# Substitutions in a minibinder against ribonuclease P protein component 1

The binder covered a mixed surface on ribonuclease P protein component 1 from the DPANN group of archaea. Hydrophobic loop residues lay between an acidic stretch of strand and a helical segment with both positive and negative charges nearby.

Target sequence: MDARRALLIGKRVRVIASKNISLTGISGVVEDETRNTLLIRTGKEIKKVPKKQCTFEFEIGEEKVTIRGDEIQKRPEERVGMKIK

Starting minibinder, 69 residues: SNYRMRARARELRRGIIEEGPERVQILYLSILRIVRKYSDDADDISGLPPSAFAEVERLADEAISIINQ

Co-folded model of the target and the binder:
Amino acid sequence: MDARRALLIGKRVRVIASKNISLTGISGVVEDETRNTLLIRTGKEIKKVPKKQCTFEFEIGEEKVTIRGDEIQKRPEERVGMKIK
Amino acid sequence: SNYRMRARARELRRGIIEEGPERVQILYLSILRIVRKYSDDADDISGLPPSAFAEVERLADEAISIINQ
């Protein structure tokens, strides 16, 4: 399955690289997704992390998948490959 | 209203986060796709025609029913 076309809400994520170094190391569970951001729950708080210029590691199933934020710069309803009834 | 829909959206996302059924994910995406036809803001349903609003409500009701099983 192409992780770039999966719904990311609920997946564990880590920011493994970013042009804004203060974002590197943020990890948690994706709470929400917009075109330009992931909202990542990091324990007690939610961080709004821009997709652009960040590289993410997601846990999808038992696999860790690295995805650049510019590869997922779309609204989830436009990017995800799940069928709509 | 926007308040009711925002509350339902949070419930759906929580259901997905708790590893809810794939069906809930499909319904959530379906709702987003409908709303986006009439608004750039996925939380803004004020511009939906009555038939689209009714369809969003049916999809949300189905998803919440599944979550609460």

From the binder's first helix, Arg13, Ile16 and Ile17 gathered around target Ile9, and Arg13 also formed a salt bridge with target Asp32. The second helix, from Gln25 to Arg36, lay across target Leu7, Ile9, Arg75, Glu77, Val80, Met82 and Ile84.

Structures and outcomes alike were computed, with a predicted interface rather than an assay deciding each comparison. Every mutant was compared with the parent sequence, meaning the best design up to that point, and all substitutions were in the binder.

## Arginine 36 to glycine

Changing arginine 36 to glycine, in the second helix, gave a mutant that far outperformed the starting design in silico. Arg36 had formed a salt bridge with target Glu77, but had also pressed its positive charge close to target Arg75. Gly36 instead made a backbone hydrogen bond to Arg75. Relief of repulsion and the new bond probably outweighed the loss of the salt bridge and of a contact between binder Ile26 and target Met82. This mutant became the parent sequence.

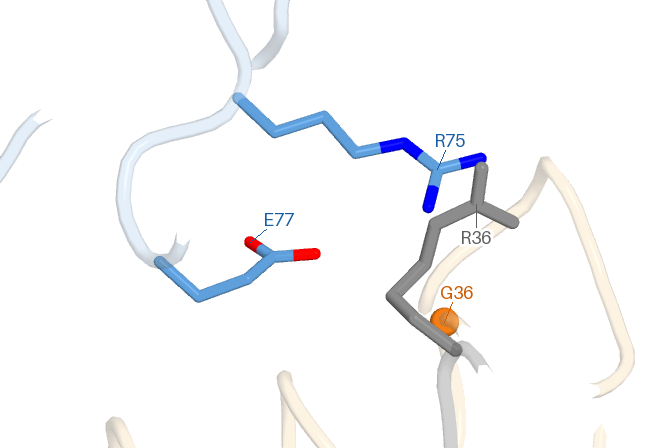
Arginine 36 to glycine, with the old side chain in gray, the new residue in orange, and target Arg75 and Glu77 in blue. Here and below, any dashes link polar atoms that lie close in one sampled model; the text counts only contacts that most of the models share.

## Glutamine 25 to arginine

The substitution of glutamine 25 to arginine underperformed badly in silico. Gln25, in the second helix, had rested against target Leu7, whereas the mutant could not be placed reliably on the target. A long, charged side chain may have suited this hydrophobic spot poorly.

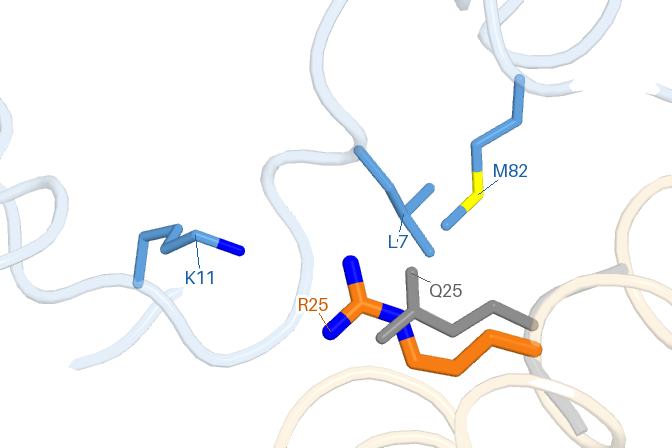
Glutamine 25 to arginine, laid onto the parent's pose, with target Leu7, Lys11 and Met82.

## Leucine 12 to isoleucine and isoleucine 45 to valine

Together, leucine 12 to isoleucine and isoleucine 45 to valine outperformed the parent sequence in silico. Neither position 12, in the first helix, nor position 45, in a loop, touched the target consistently before or after. Elsewhere, binder Arg33 gained contact with target Ile84. A small adjustment of the binder's own packing may have been responsible, though neither substitution could be credited alone. Both were carried forward.

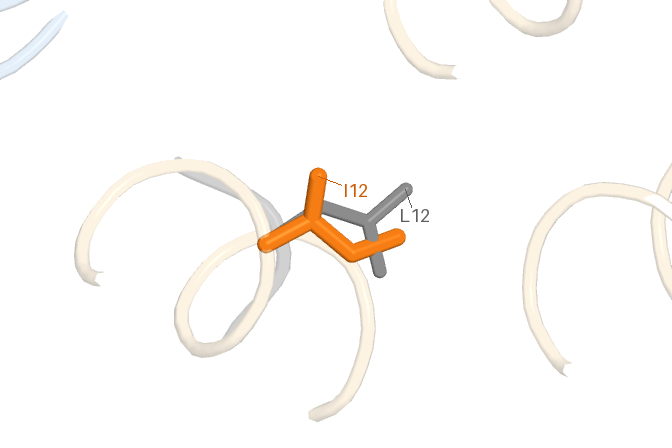
Leucine 12 to isoleucine, with no target residue near enough to draw.

## Isoleucine 16 to tyrosine and serine 39 to glutamine

The mutant combining isoleucine 16 to tyrosine with serine 39 to glutamine underperformed by a wide margin in silico. Ile16 had lain against target Leu7 and Ile9, while Ser39, in a loop, had only grazed target Arg75. No dependable arrangement of the complex emerged afterward. Crowding of an aliphatic patch by the larger, more polar ring was a plausible cause, but the two effects were not separated.

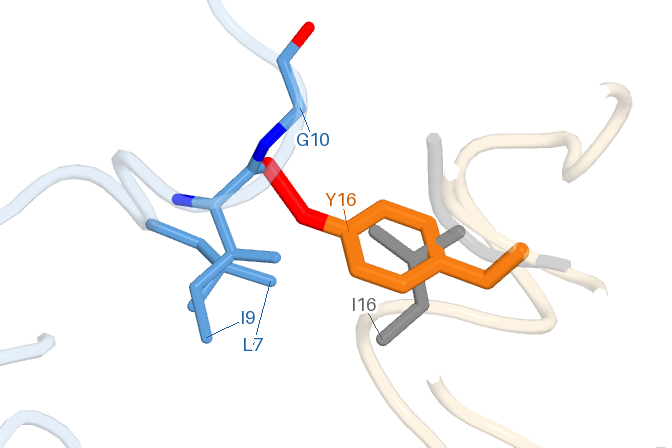
Isoleucine 16 to tyrosine, with target Leu7, Ile9 and Gly10.

## Arginine 13 to tyrosine and arginine 33 to lysine

With arginine 13 to tyrosine and arginine 33 to lysine, the design greatly underperformed in silico. Arg13 had covered target Ile9 and paired with target Asp32. Arg33 had hydrogen-bonded to the backbone of target Glu77 and touched target Ile84. The mutant's position on the target was uncertain. Lysine preserved a positive charge whereas tyrosine could form no salt bridge, which made position 13 the likelier source of the loss.

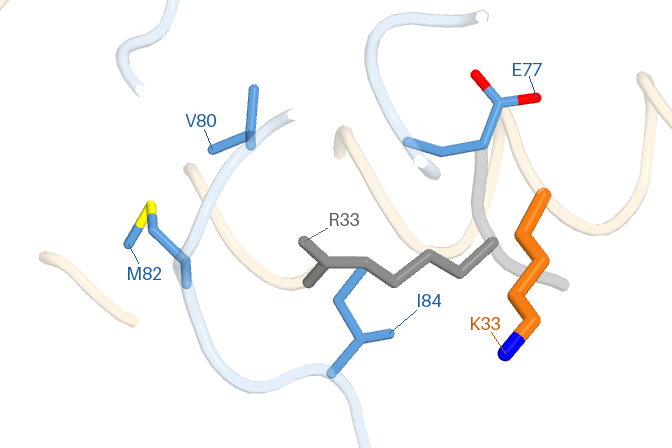
Arginine 33 to lysine, with target Glu77, Val80, Met82 and Ile84.

## Arginine 13 to phenylalanine and leucine 29 to lysine

Pairing arginine 13 to phenylalanine with leucine 29 to lysine produced a mutant that far underperformed in silico. The prediction settled on no reliable complex. Phenylalanine could not supply a countercharge for target Asp32, and lysine put a charge where Leu29 had nestled against target Glu77, Val80 and Met82. Either change might have been enough to disrupt the interface.

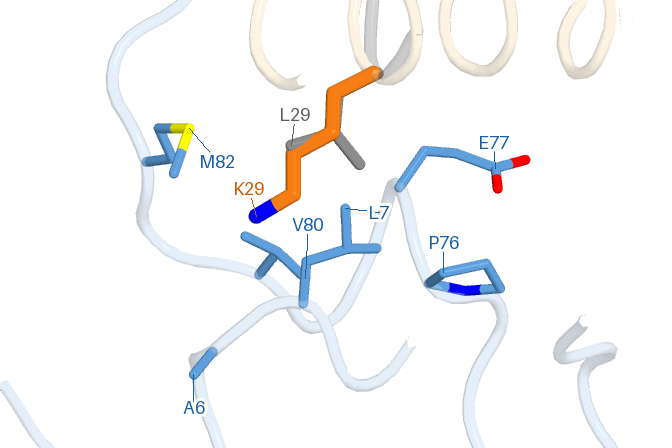
Leucine 29 to lysine, laid onto the parent's pose, with target residues including Glu77, Val80 and Met82.

## Leucine 32 to methionine

In silico, leucine 32 to methionine underperformed the parent sequence. Leu32, in the second helix, had touched target Glu77, and methionine reached target Pro76 as well. Meanwhile, binder Glu22 lost contact with target Met82. The added local contact may have come at the cost of fit farther along the helix, although the contacts gave no firm explanation.

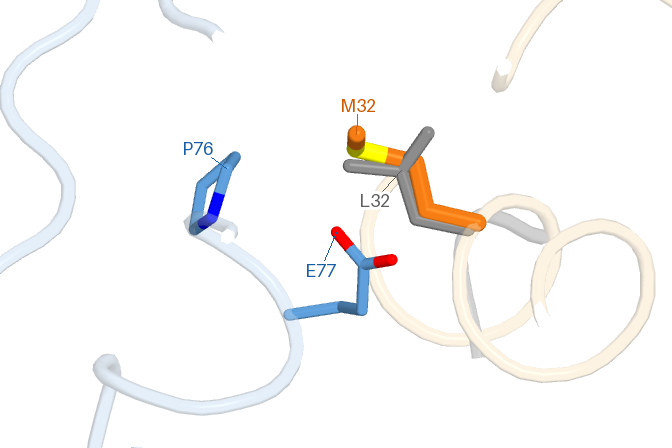
Leucine 32 to methionine, with target Pro76 and Glu77.

## Alanine 42 to proline

Changing alanine 42 to proline left performance in silico about the same. Neither residue at this loop position made lasting contact with the target, and the loop apparently tolerated proline's restricted backbone. The parent sequence was retained.

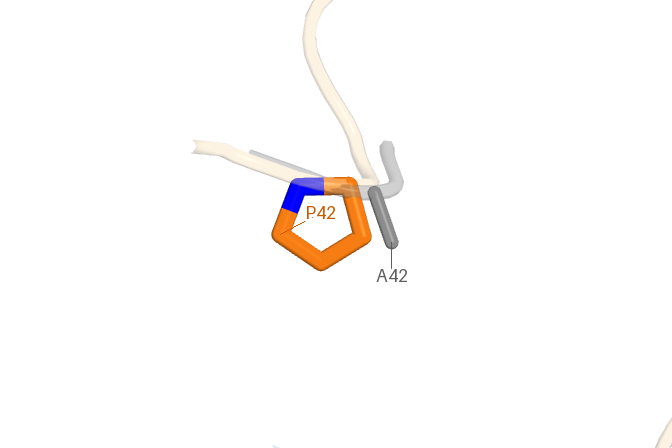
Alanine 42 to proline, with no target residue within drawing range.

## Alanine 7 to arginine

The alanine 7 to arginine mutant roughly matched the parent sequence in silico. This first-helix position stayed clear of the target with either side chain, so the added charge presumably found no partner there. It was not kept.

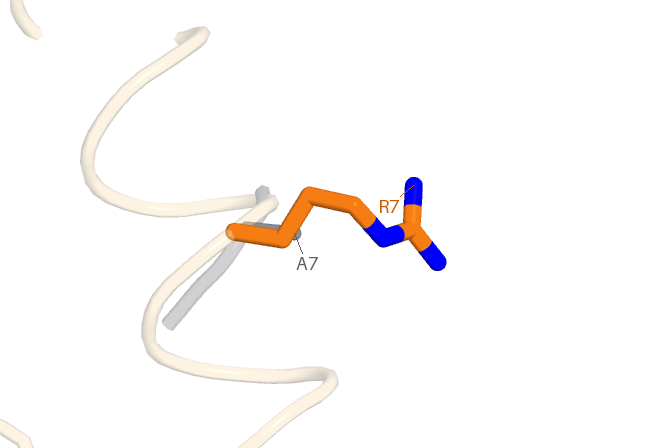
Alanine 7 to arginine, with no target residue close enough to show.

## Arginine 33 to tyrosine

Substituting arginine 33 to tyrosine made little difference in silico. The hydrogen bond to the backbone of target Glu77 disappeared, and the ring only brushed that residue and target Ile84. The arginine's contacts therefore seemed to contribute less than their appearance suggested. Arg33 nevertheless stayed in the parent sequence.

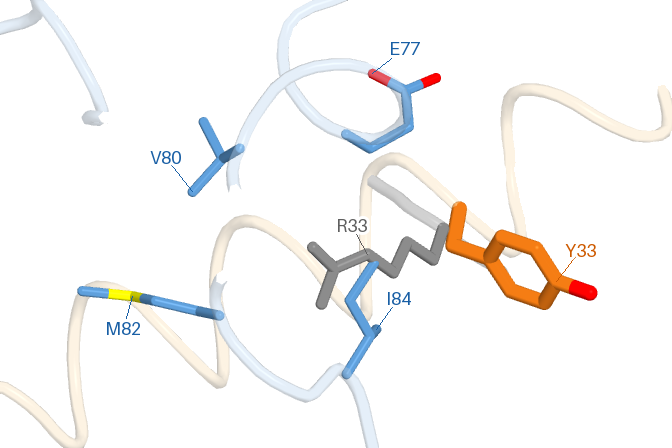
Arginine 33 to tyrosine, with target Glu77, Val80, Met82 and Ile84.

## Isoleucine 26 to aspartate

The change of isoleucine 26 to aspartate performed on a par with the parent sequence in silico. Ile26 had leaned on target Met82 and Ile84, whereas aspartate made no persistent contact. Binder Glu22, Gln25 and Leu29 also lost touch with Met82, while binder Leu32 gained target Pro76. Packing around Met82 thus appeared dispensable in this mutant, which was not carried forward.

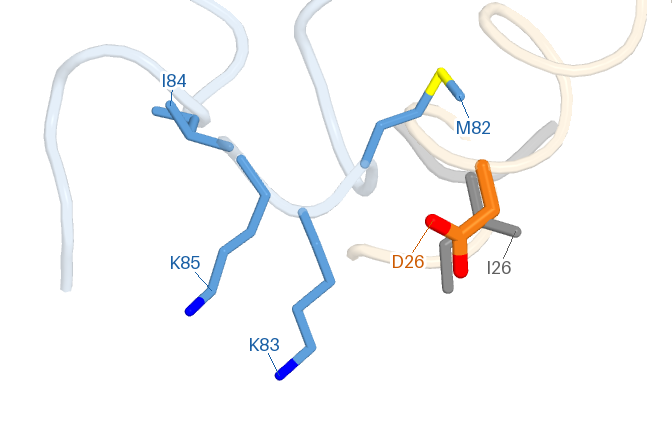
Isoleucine 26 to aspartate, with target Met82, Lys83, Ile84 and Lys85.

## Arginine 33 to phenylalanine

Arginine 33 to phenylalanine came out about level in silico. Phenylalanine gave up the arginine's hydrogen bond and its contact with target Ile84, and merely skimmed target Glu77. Binder Leu32 picked up target Pro76. As with tyrosine, the position seemed tolerant of a ring, but the parent sequence remained unchanged.

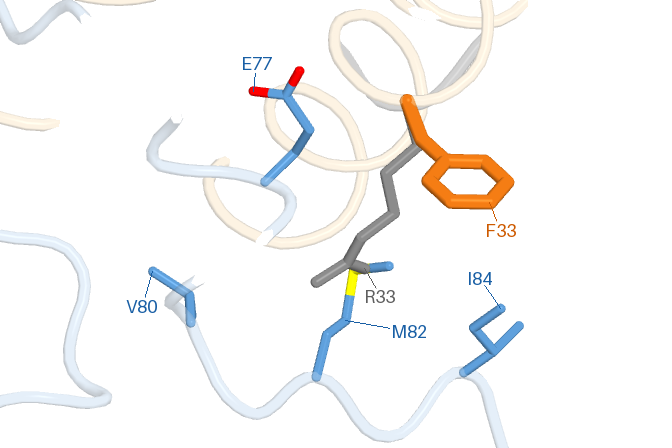
Arginine 33 to phenylalanine, with target Glu77, Val80, Met82 and Ile84.

## Tyrosine 28 to arginine and leucine 32 to alanine

A mutant bearing tyrosine 28 to arginine and leucine 32 to alanine underperformed severely in silico. Tyr28 had packed against target Ile9 and, one helical turn away, Leu32 against target Glu77. With both replaced, no trustworthy placement was found. Putting a charge beside a hydrophobic residue while shortening the neighboring side chain probably undermined the center of the interface, though each substitution's share was unknown.

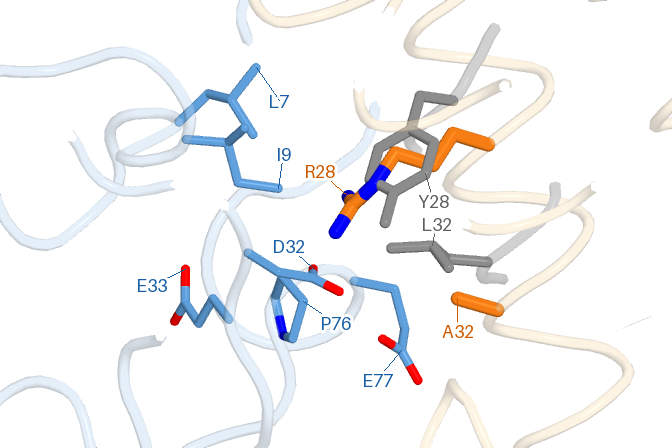
Tyrosine 28 to arginine and leucine 32 to alanine, with target residues including Ile9, Asp32, Pro76 and Glu77.

## Methionine 5 to phenylalanine

Changing methionine 5 to phenylalanine yielded a design that outperformed the parent sequence in silico. Neither side chain, early in the first helix, held a steady contact with the target, and binder Ile26 lost its contact with target Ile84. The contacts did not explain the gain, although an effect on the binder's own fold was possible. Phe5 joined Ile12, Gly36 and Val45 in the parent sequence.

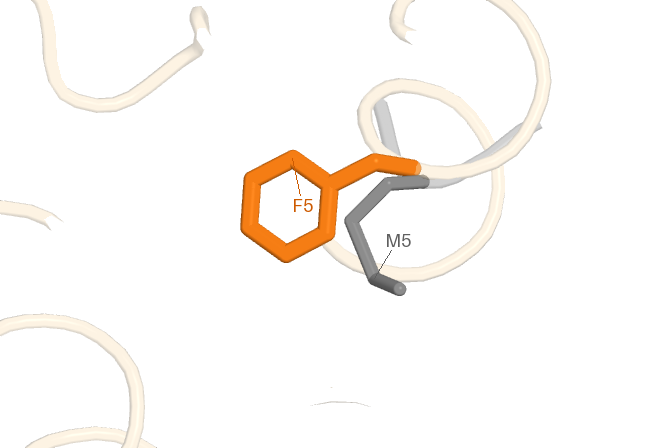
Methionine 5 to phenylalanine, with no target residue near enough to appear.

## Glycine 36 to arginine and alanine 42 to threonine

The combination of glycine 36 to arginine and alanine 42 to threonine underperformed heavily in silico. Arg36 again brought its charge beside target Arg75, and the glycine's backbone hydrogen bond was lost. Binder Asp40 exchanged its salt bridge with Arg75 for a backbone hydrogen bond, while Thr42 lightly touched target Glu77. Threonine may have contributed, but the earlier single substitution at position 36 pointed to the arginine as the main cause.

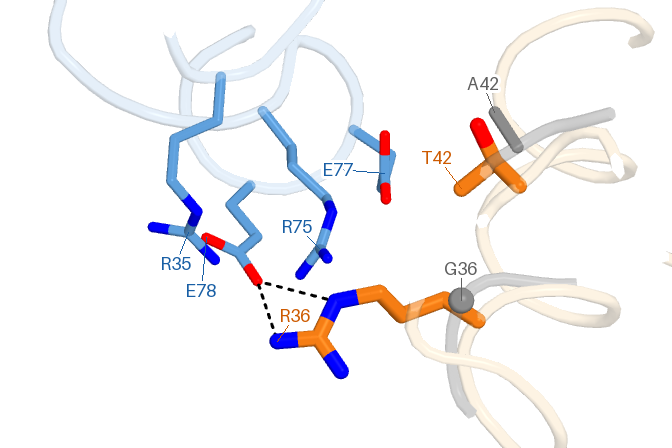
Glycine 36 to arginine and alanine 42 to threonine, with target Arg35, Arg75, Glu77 and Glu78.

## Arginine 23 to glutamate and glutamine 25 to valine

Made together, arginine 23 to glutamate and glutamine 25 to valine left the design about even in silico. Glu23 removed a like-charge approach to target Lys85 without forming a stable contact of its own. Val25 kept the glutamine's contacts with target Leu7 and Met82, but binder Ile16 lost target Leu7 and Ile9. Gains and losses may have canceled, and neither substitution was kept.

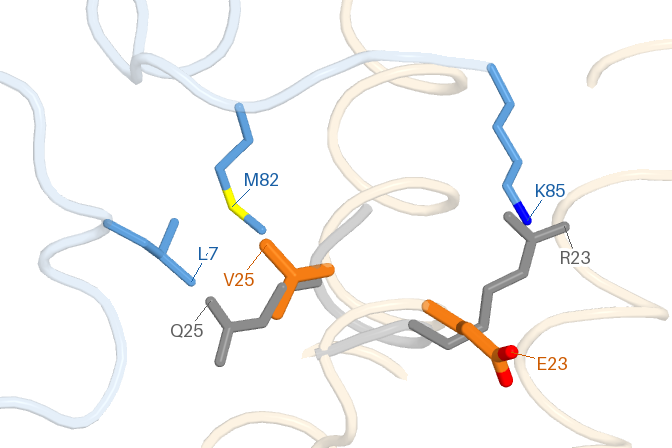
Glutamine 25 to valine and arginine 23 to glutamate, with target Leu7, Met82 and Lys85.

## Serine 39 to tryptophan

The serine 39 to tryptophan mutant underperformed in silico. Both residues made only glancing contact with target Arg75, so the interface offered no clear explanation. The bulky ring might have disturbed the loop that carried binder Asp40.

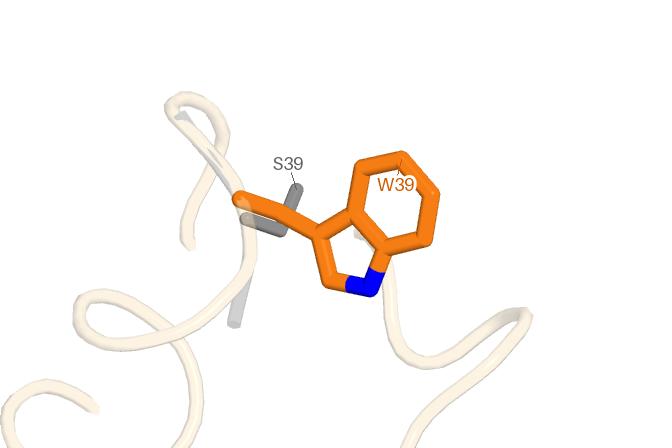
Serine 39 to tryptophan, with no target residue close enough to draw.

## Alanine 7 to arginine, alongside Phe5

Repeated in the parent sequence that now contained Phe5, alanine 7 to arginine was again essentially neutral in silico. The position still had no regular contact with the target, and alanine was retained.

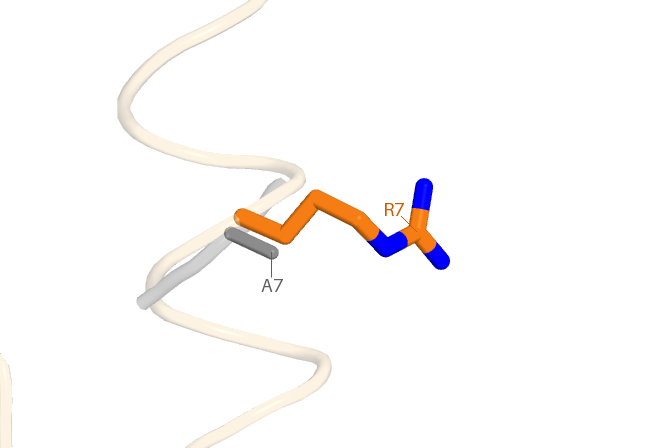
Alanine 7 to arginine, with no target residue in drawing range.

## Leucine 32 to arginine

The substitution of leucine 32 to arginine neither outperformed nor underperformed appreciably in silico. Where leucine had simply rested on target Glu77, arginine formed salt bridges with target Asp32 and Glu77, hydrogen-bonded to the backbone of target Glu33 and touched target Pro76. However, binder Ile17 and Tyr28 lost contact with target Ile9, and binder Asp43 came near the like charge of target Asp32. These costs plausibly offset the new polar bonds, and leucine stayed.

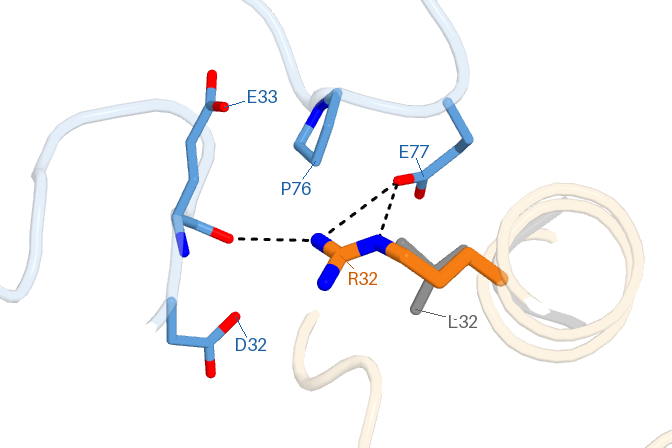
Leucine 32 to arginine, with target Asp32, Glu33, Pro76 and Glu77.

## The resulting design

The best design carried methionine 5 to phenylalanine, leucine 12 to isoleucine, arginine 36 to glycine and isoleucine 45 to valine. It far outperformed the starting design in silico, and its interface was predicted with confidence.

Final sequence: SNYRFRARAREIRRGIIEEGPERVQILYLSILRIVGKYSDDADDVSGLPPSAFAEVERLADEAISIINQ

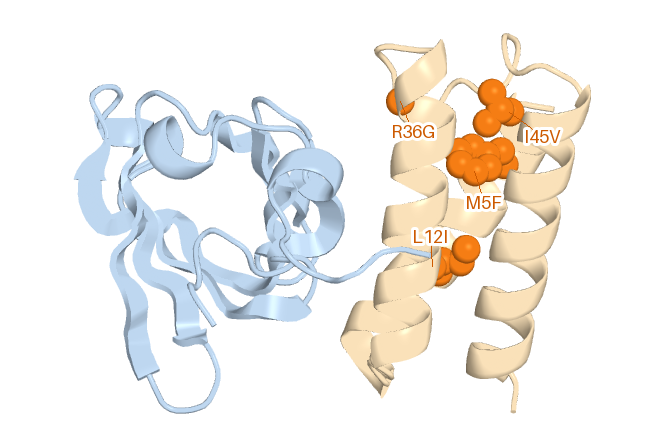
The final complex, with the target in pale blue, the binder in pale orange and the side chains that differ from the start as orange spheres.

## What the predictions favored

The clearest preference lay beside target Arg75. The predictions favored glycine over arginine at binder position 36, with a backbone hydrogen bond to Arg75 and binder Asp40 supplying the opposite charge.

Around target Leu7, Ile9 and Asp32, they favored keeping the binder's positively charged Arg13, aliphatic Ile16 and aromatic Tyr28, with hydrophobic Leu29 against target Val80. That evidence came from double mutants, and the neighboring binder Ile17 was never varied. Binder position 25 accepted uncharged glutamine or, in a double mutant, valine. At position 32, arginine only matched leucine and methionine fell short. Positions 26 and 33 tolerated lost contacts, while Phe5 and the Ile12 and Val45 pair helped without steadily touching the target.

The changes to avoid, by these predictions, were arginine at binder positions 25 and 36, tryptophan at 39, and combinations that removed the salt bridge from Arg13 or put charge or extra bulk into the hydrophobic center of the interface.